Mutating a nanobody against PBS lyase

The target is PBS lyase from Methanoculleus, possibly a single domain of it: MPTIDEIDTMRDARDVDGLIRALADPDEFVRSQAALSLGTLADPRAEEPLARVKSEDPSASVREAAATAHRWVVGRLREIEATR

The starting nanobody, numbered sequentially like the target rather than by an antibody scheme, is: QVQLVESGGGLVQAGASLRLSCAASGSLLSSGINFMGWYRQAPGKQRELVAAINASGSSTNYADSVKGRFTISRDRAKNMVYLQMNSLKPEDTAVYYCNFLAAYGGRIYRSWGQGTQVTVSS

In silico complex, binder last:
């Protein structure tokens, strides 16, 4: 189970797969911070996992974090498409 | 930028109570998603989460070792977060750090206080 320092380390290393796994952590605080971290990285792999968490997570706080992160990912993807 | 100042630490006997306070000031306090929390670090050990609370106060989280004994709360109007520590044990001896995290504009901003020592003697 990752600590806060481990979530920050995963984000700094751009460990998208590790952060996606942390979206399933039993600790809602870990899930929220994993979601926000994925949002800042904005890697396309996070889009579907974040969409699921924003609608299905039992915690309102996690759903809010995932919704925010999902908007960042979608916005970044649209920005990339616009520059092609 | 957020500045955090902890207070309320001290030396107490096992079974006693303490209340830690953290005063937050600066920008981003009301922006986006934010969390405040308490972490602790004992000598020779990794820093660990003790308790965390979201901006509205609707979601709290505790380390298993403190559940039922510690309570986190916040006063949003005063930008304060508190940790009520009851039934203190020698194992609770550590430096306690206040932590702030804000997520805004696609970025994460994290701040730490300088820490307040809590020592619990048997």
């Amino acid at each position: 189970m990752p600590t806060i320092d481990e979530i920050d380390t995963m984000r700094d290393a751009r460990d998208v797969d590790g952060l996606i796994r942390a979206l399933a952590d039993p600790d809602e605080f870990v899930r929220s911070q994993a979601a926000l971290s994925l949002g800042t990285l904005a890697d396309p792999r996070a889009e579907e996992p974040l969409a699921r968490v924003k609608s299905e997570d039992p915690s309102a706080s996690v759903r809010e974090a995932a919704a925010t992160a999902h908007r960042w990912v979608v916005g970044r993807l649209r920005e990339i498409e616009a520059t092609r | 930028q957020v500045q955090l100042v902890e207070s309320g630490g001290g030396l107490v006997q096992a079974g006693a109570s303490l209340r830690l306070s953290c005063a937050a000031s600066g920008s981003l306090l009301s922006s986006g998603i934010n969390f405040m929390g308490w972490y602790r670090q004992a000598p020779g050990k990794q820093r660990e989460l003790v308790a965390a609370i979201n901006a509205s106060g609707s979601s709290t989280n505790y380390a298993d070792s403190v559940k039922g004994r510690f309570t986190i709360s916040r006063d949003r109007a005063k930008n304060m977060v508190y940790l009520q520590m009851n039934s203190l044990k020698p194992e609770d001896t550590a430096v306690y750090y206040c932590n702030f995290l804000a997520a805004y504009g696609g970025r994460i901003y994290r701040s730490w206080g300088q820490g307040t020592q809590v020592t619990v003697s048997s």

All structures and effects on binding here are computed rather than measured, each outcome reflecting how a structure prediction model judges the interface.

Q: What does I33M/T60A do to the starting nanobody?

A: The pair is predicted to be neutral, so the starting design remains the current lead. In CDR1, I33 rests against target L36, E64, A65 and T68. Methionine, also hydrophobic but more flexible, keeps all of these except T68. In CDR2, T60 only grazes target E28, so alanine probably has little to lose there.

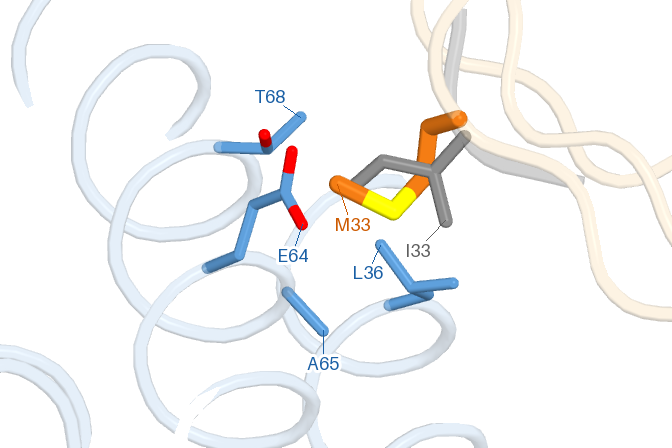
I33M is shown with target L36, E64, A65 and T68, with the old side chain in gray, the new one in orange and target residues in blue. In every panel, a dashed line is a polar contact in that particular model; only those that persist from model to model count as bonds in the text.

Q: How does I33P fare at the same position?

A: It too is predicted to be neutral and is not kept. Of the isoleucine's partners, proline retains only target T68. Elsewhere, binder A103 gains contact with target W72, while the salt bridge from binder R47 to target D5 disappears. In this design, the full set of I33 contacts appears dispensable.

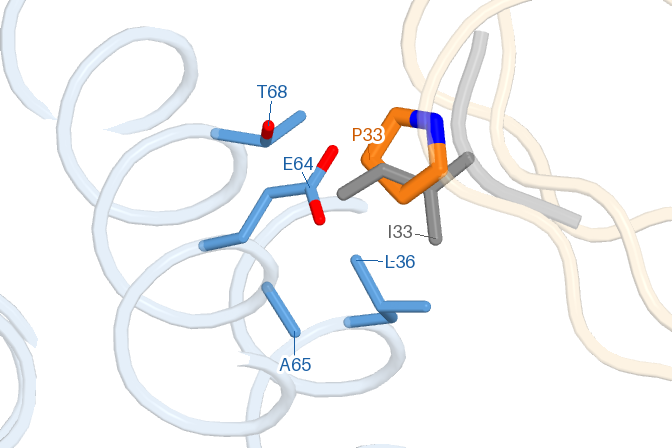
I33P is shown with target L36, E64, A65 and T68.

Q: What follows from N61T in CDR2?

A: Predicted binding is about the same, and the current lead stands. Binder N61 hydrogen-bonds to target D27 and lies against target F29. Threonine, another small polar residue, does both jobs, which probably explains the tolerance. The hydrogen bond from binder R110 to target Q33 is lost without evident cost.

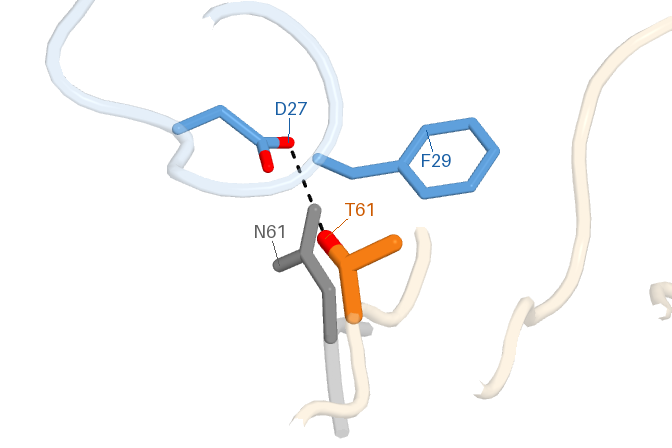
N61T is shown beside target D27 and F29.

Q: What is the effect of I108E/R110S in CDR3?

A: This variant is predicted to be strongly deleterious and is dropped. Binder I108 nestles against target R11, L36 and T40, while binder R110 forms a salt bridge with target D8 and a hydrogen bond with Q33. The variant cannot be placed reliably on the target, so its contacts are unknown. Plausibly, glutamate brings an unwelcome charge next to target L36 and serine cannot replace the salt bridge, but the two effects are not separated.

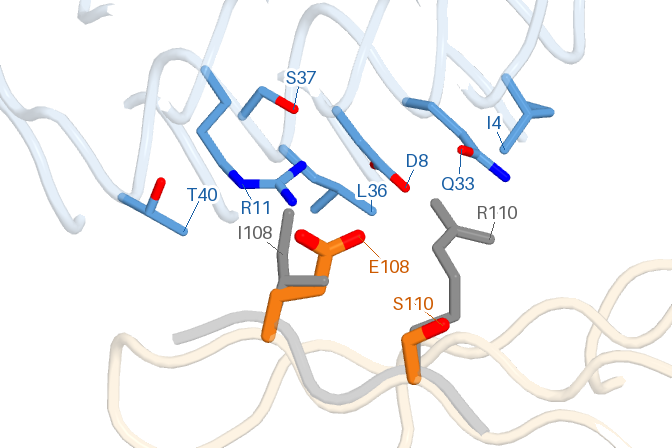
I108E/R110S is laid onto the earlier design's pose, with target residues including D8, R11, Q33, L36 and T40.

Q: And R110P on its own?

A: It is predicted to diminish binding and is set aside. Again, the modelled placement is too uncertain to read. Proline has neither the charge to pair with target D8 nor a donor for target Q33, and it also constrains the backbone. Both variants that remove binder R110 fare poorly, suggesting that its long, positive side chain matters.

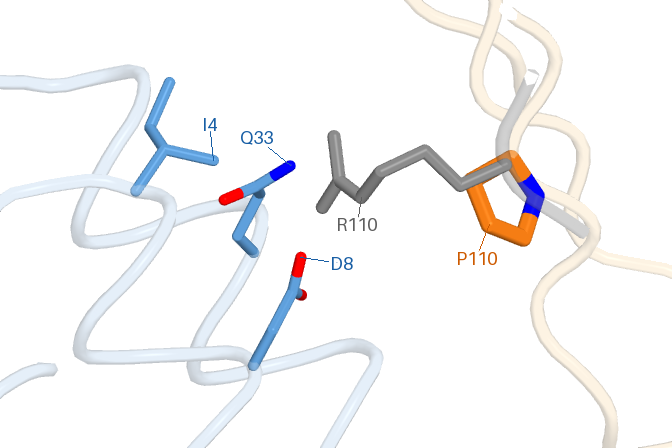
R110P is shown with target I4, D8 and Q33.

Q: How does L101F/Y104T in CDR3 compare with the current lead?

A: It is predicted to boost binding and becomes the current lead. Binder L101 only brushes target Q33 and L36, whereas the larger phenylalanine settles against both. Binder position 104 stays at the fringe of target W72 as either tyrosine or threonine. Binder F35 also gains contact with target Q33, and binder S59 with target F29. An aromatic ring filling spare room against the helix is an attractive explanation, although neither mutation is tested alone.

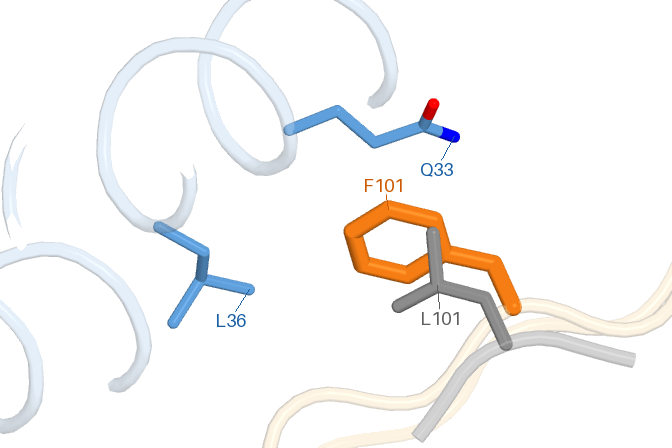
L101F is shown against target Q33 and L36.

Q: With L101F/Y104T carried forward, what does A103G do?

A: The mutation is predicted to be neutral and is not adopted. In CDR3, the alanine methyl touches target L36, while glycine only skims L36 and W72. Binder N54 gains a hydrogen bond to target S61, and binder S59 loses contact with target F29. These small gains and losses may cancel.

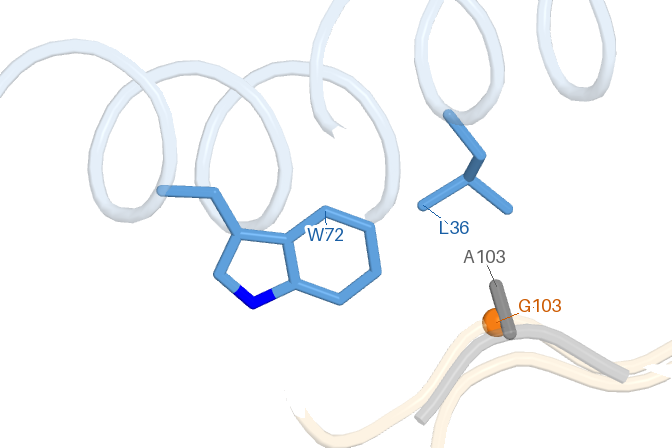
A103G is shown near target L36 and W72.

Q: What about a larger residue there, as in A103L?

A: Leucine is predicted to diminish binding sharply, so alanine stays. No dependable arrangement of the complex emerges. Since alanine already reaches target L36 and glycine is tolerated, a reasonable inference is that this spot lacks room for a bulky side chain.

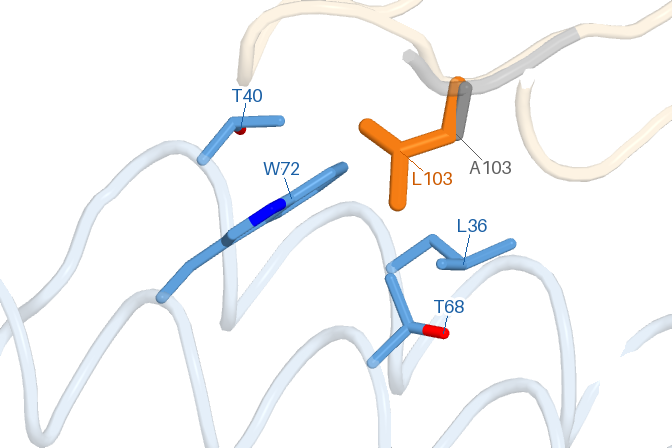
A103L is laid onto the earlier design's pose, with target L36, T40, T68 and W72.

Q: What comes of I33V/T60N?

A: The pair is predicted to be deleterious and is not kept. The shorter valine still meets target L36 and T68 but no longer reaches E64 or A65. Binder N60 makes only glancing contact with target E28 and F29, and binder S59 slips off F29. Reduced packing may contribute, but proline gives up more at position 33 without penalty in the starting design. The second mutation or the changed background could therefore matter.

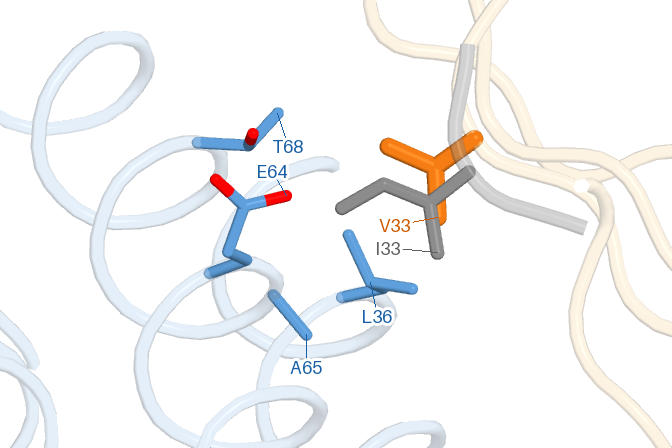
I33V is shown with target L36, E64, A65 and T68.

Q: How does N61I/R107N fare?

A: It is predicted to be highly deleterious, leaving the current lead in place. Binder I61 still touches target D27 and F29, but its side chain cannot hydrogen-bond to the aspartate. Binder position 107 remains marginal to target T40 and W72, and binder F35 loses target S32. A nonpolar group beside a carboxylate is a likely liability, consistent with the tolerance of threonine, though R107N may share the blame.

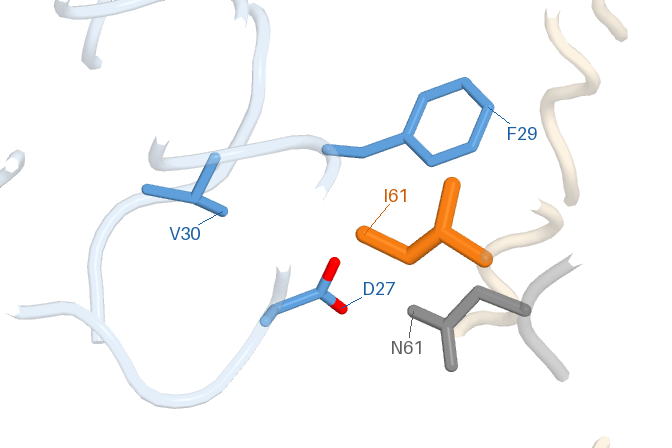
N61I is shown with target D27, F29 and V30.

Q: What does F35V in CDR1 do?

A: It is predicted to diminish binding and is discarded. The phenylalanine spans target F29, S32 and Q33, whereas valine reaches only F29. Binder S59 also loses its hydrogen bond to target E28 and its contact with F29. The broad ring seems both to cover the helix and to help seat neighbouring CDR2.

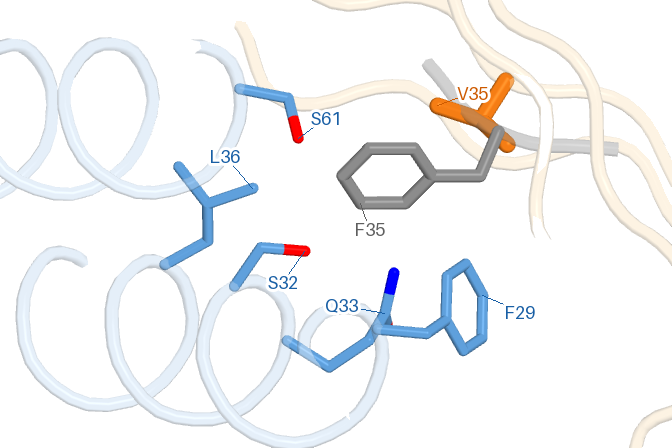
F35V is shown with target residues including F29, S32 and Q33.

Q: What happens when I33K puts a charge into CDR1?

A: The mutation is predicted to be deleterious, and isoleucine is retained. Lysine forms a salt bridge with target E64 and keeps contact with T68, but gives up L36 and A65. Binder F35 also loses target Q33, and binder S59 loses target F29. The new ion pair apparently does not repay the cost of placing a charge on a partly hydrophobic patch.

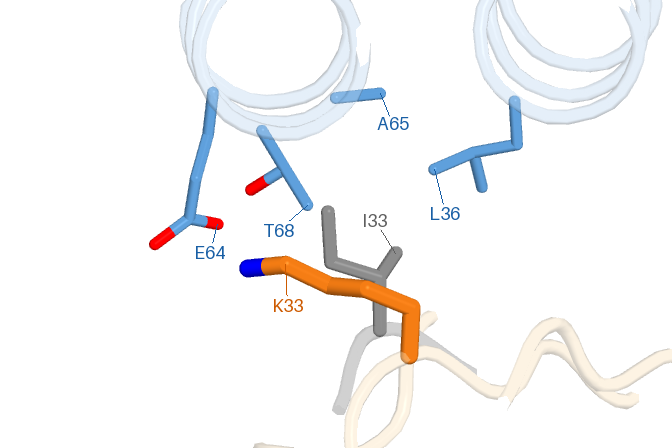
I33K is shown with target L36, E64, A65 and T68.

Q: What is the result of S59T in the binder's CDR2?

A: It is predicted to diminish binding and is not carried forward. The serine hydrogen-bonds to target E28 and touches F29, while threonine does neither and meets target S61 instead. Binder F35 loses target S32 and Q33, and binder N61 loses target F29. Although the hydroxyl survives, the added methyl may force a shift that spreads across the interface.

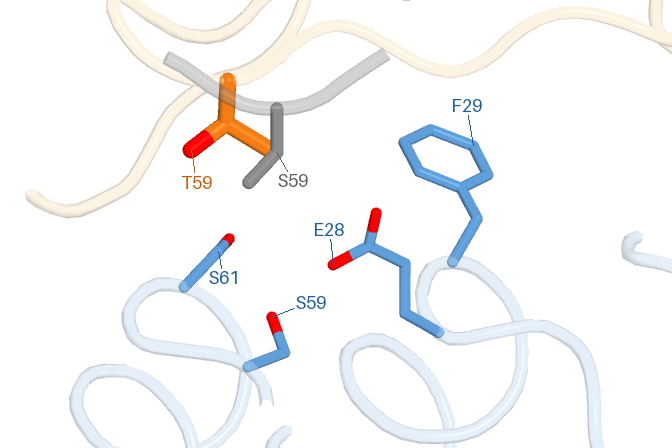
Binder S59T is shown with the target's E28, F29, S59 and S61.

Q: What about N99T, at the base of CDR3?

A: This variant is predicted to be deleterious, so the current lead is unchanged. Neither residue contacts the target consistently, which leaves no direct explanation. Elsewhere, binder Y39 moves from target I4 to D5, and binder L49 picks up I4. Binder F35 loses target S32, and binder R110 loses its hydrogen bond to target Q33. N99 may help position the residues that do make contact.

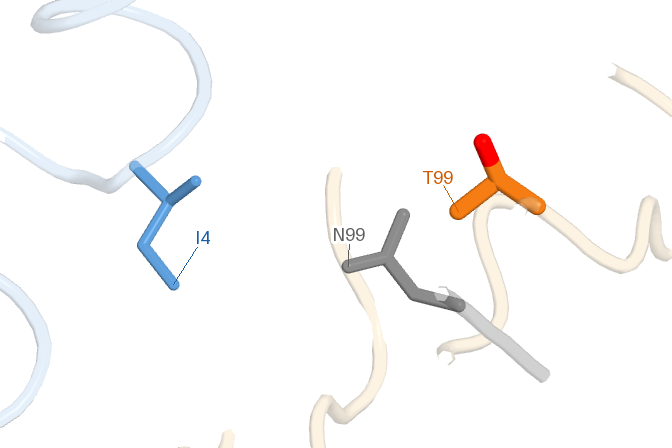
N99T is shown with target I4.

Q: How does N61Q/G106T turn out?

A: The pair is predicted to diminish binding and is dropped. Glutamine keeps the amide but is longer, and it lies against target E28 and F29 without the hydrogen bond to D27. In CDR3, G106 lightly brushes target T40 and W72, and threonine brushes only T40. Binder I33 loses target E64, and binder F35 loses target Q33. The variants at position 61 together suggest that the D27 bond matters, although both that lose it carry a second mutation.

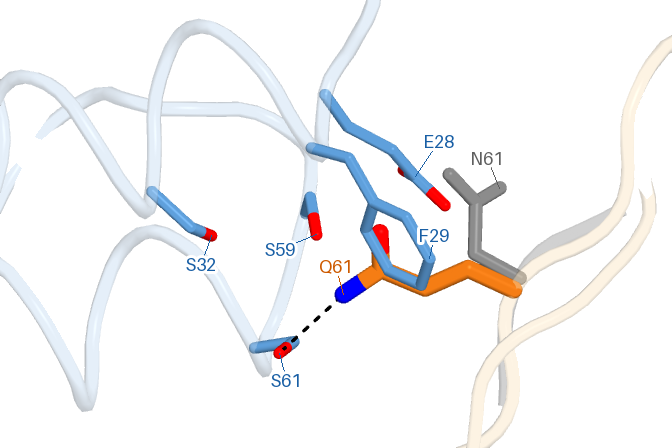
N61Q is shown with the old binder laid onto the new pose, near target residues including E28, F29 and S32.

Q: What does I108V in CDR3 do?

A: It is predicted to be beneficial, and this variant becomes the current lead. Valine keeps the isoleucine's contacts with target R11, L36 and T40, and the backbone of binder G106 gains a hydrogen bond to T40. Trimming the side chain while keeping it hydrophobic may let the loop settle closer to the helix.

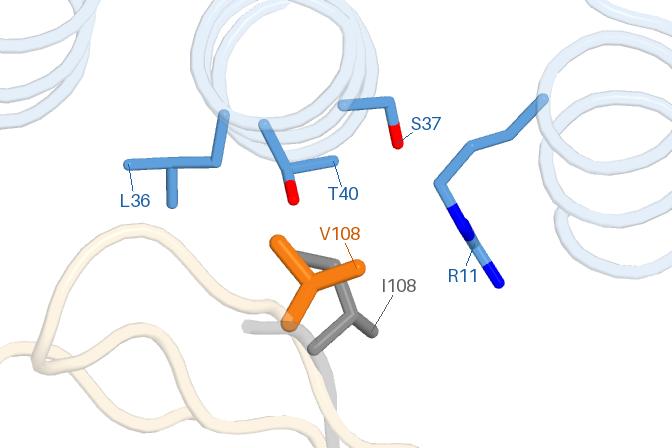
I108V is shown with target R11, L36, S37 and T40.

Q: With I108V in place, what is the effect of I33T/A52S?

A: The pair is predicted to diminish binding greatly and is rejected. Binder T33 makes only faint contact with target L36 and T68, and none with E64 or A65. In CDR2, S52 sits against target F29 as alanine does. Binder F35 loses target Q33, and the bond from binder G106 to target T40 disappears. Both mutations put hydroxyls against largely nonpolar surfaces, so either could be costly.

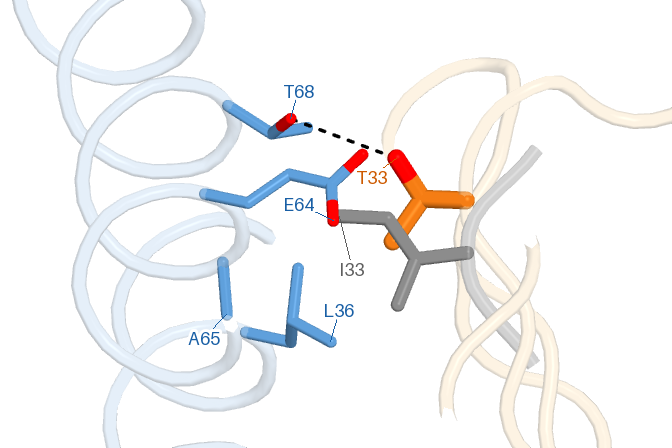
I33T is shown with target L36, E64, A65 and T68.

Q: What does A103G do in the design that now carries V108?

A: Here it is predicted to boost binding, and it joins the current lead. As before, glycine trades the alanine's contact with target L36 for a slight touch on L36 and W72, so the contacts do not explain the gain. Its flexibility may suit the loop as arranged around binder V108. Only I108V separates this background from the one where A103G is neutral, suggesting that a mutation's value can depend on its neighbours.

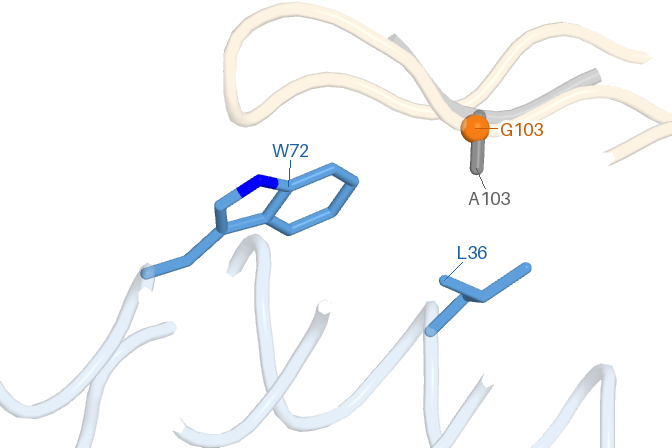
A103G is shown near target L36 and W72.

The best design overall carries L101F/A103G/Y104T/I108V. It is predicted to bind far better than the starting nanobody, and its interface is modelled with confidence. Its sequence is: QVQLVESGGGLVQAGASLRLSCAASGSLLSSGINFMGWYRQAPGKQRELVAAINASGSSTNYADSVKGRFTISRDRAKNMVYLQMNSLKPEDTAVYYCNFFAGTGGRVYRSWGQGTQVTVSS

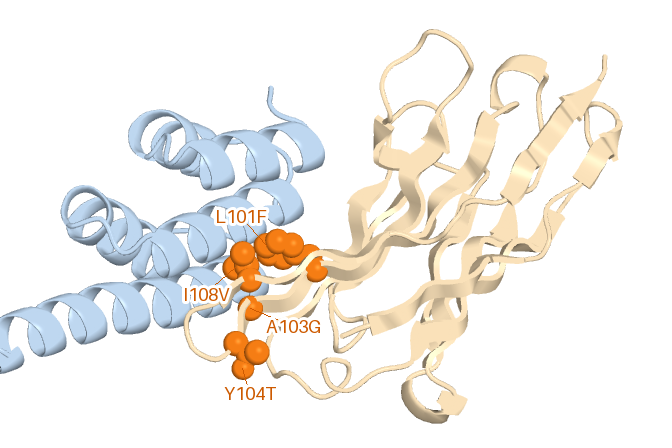
The whole final complex is shown with the target in pale blue, the binder in pale orange and side chains that differ from the start as orange spheres.

The predictions favor a binder that covers target F29, Q33 and L36 with closely fitted nonpolar side chains. That means an aromatic ring at binder position 35, phenylalanine at 101 (tested only alongside T104), and a compact valine at 108. With that valine present, glycine is preferred at 103, and the G106 backbone bonds to target T40. Binder I33 and A52 complete this surface, with methionine and proline tolerated at 33 in the starting design.

Around this core, the predictions favor polar partners for the target's acidic residues: binder R110 for target D8, serine at 59 for target E28, and a short hydrogen-bonding residue, asparagine or threonine, at 61 for target D27. In the framework, R47 pairs with target D5, while Y39 and W112 rest on target I4, though no variant tests these.

The predictions disfavor bulk at binder position 103, a small side chain at 35, lysine at 33, threonine at 59 or 99, and loss of R110. On the weaker evidence of paired mutations, they also argue against an acid at 108, valine at 33, hydroxyls at 33 and 52, and residues at 61 that give up the hydrogen bond to target D27.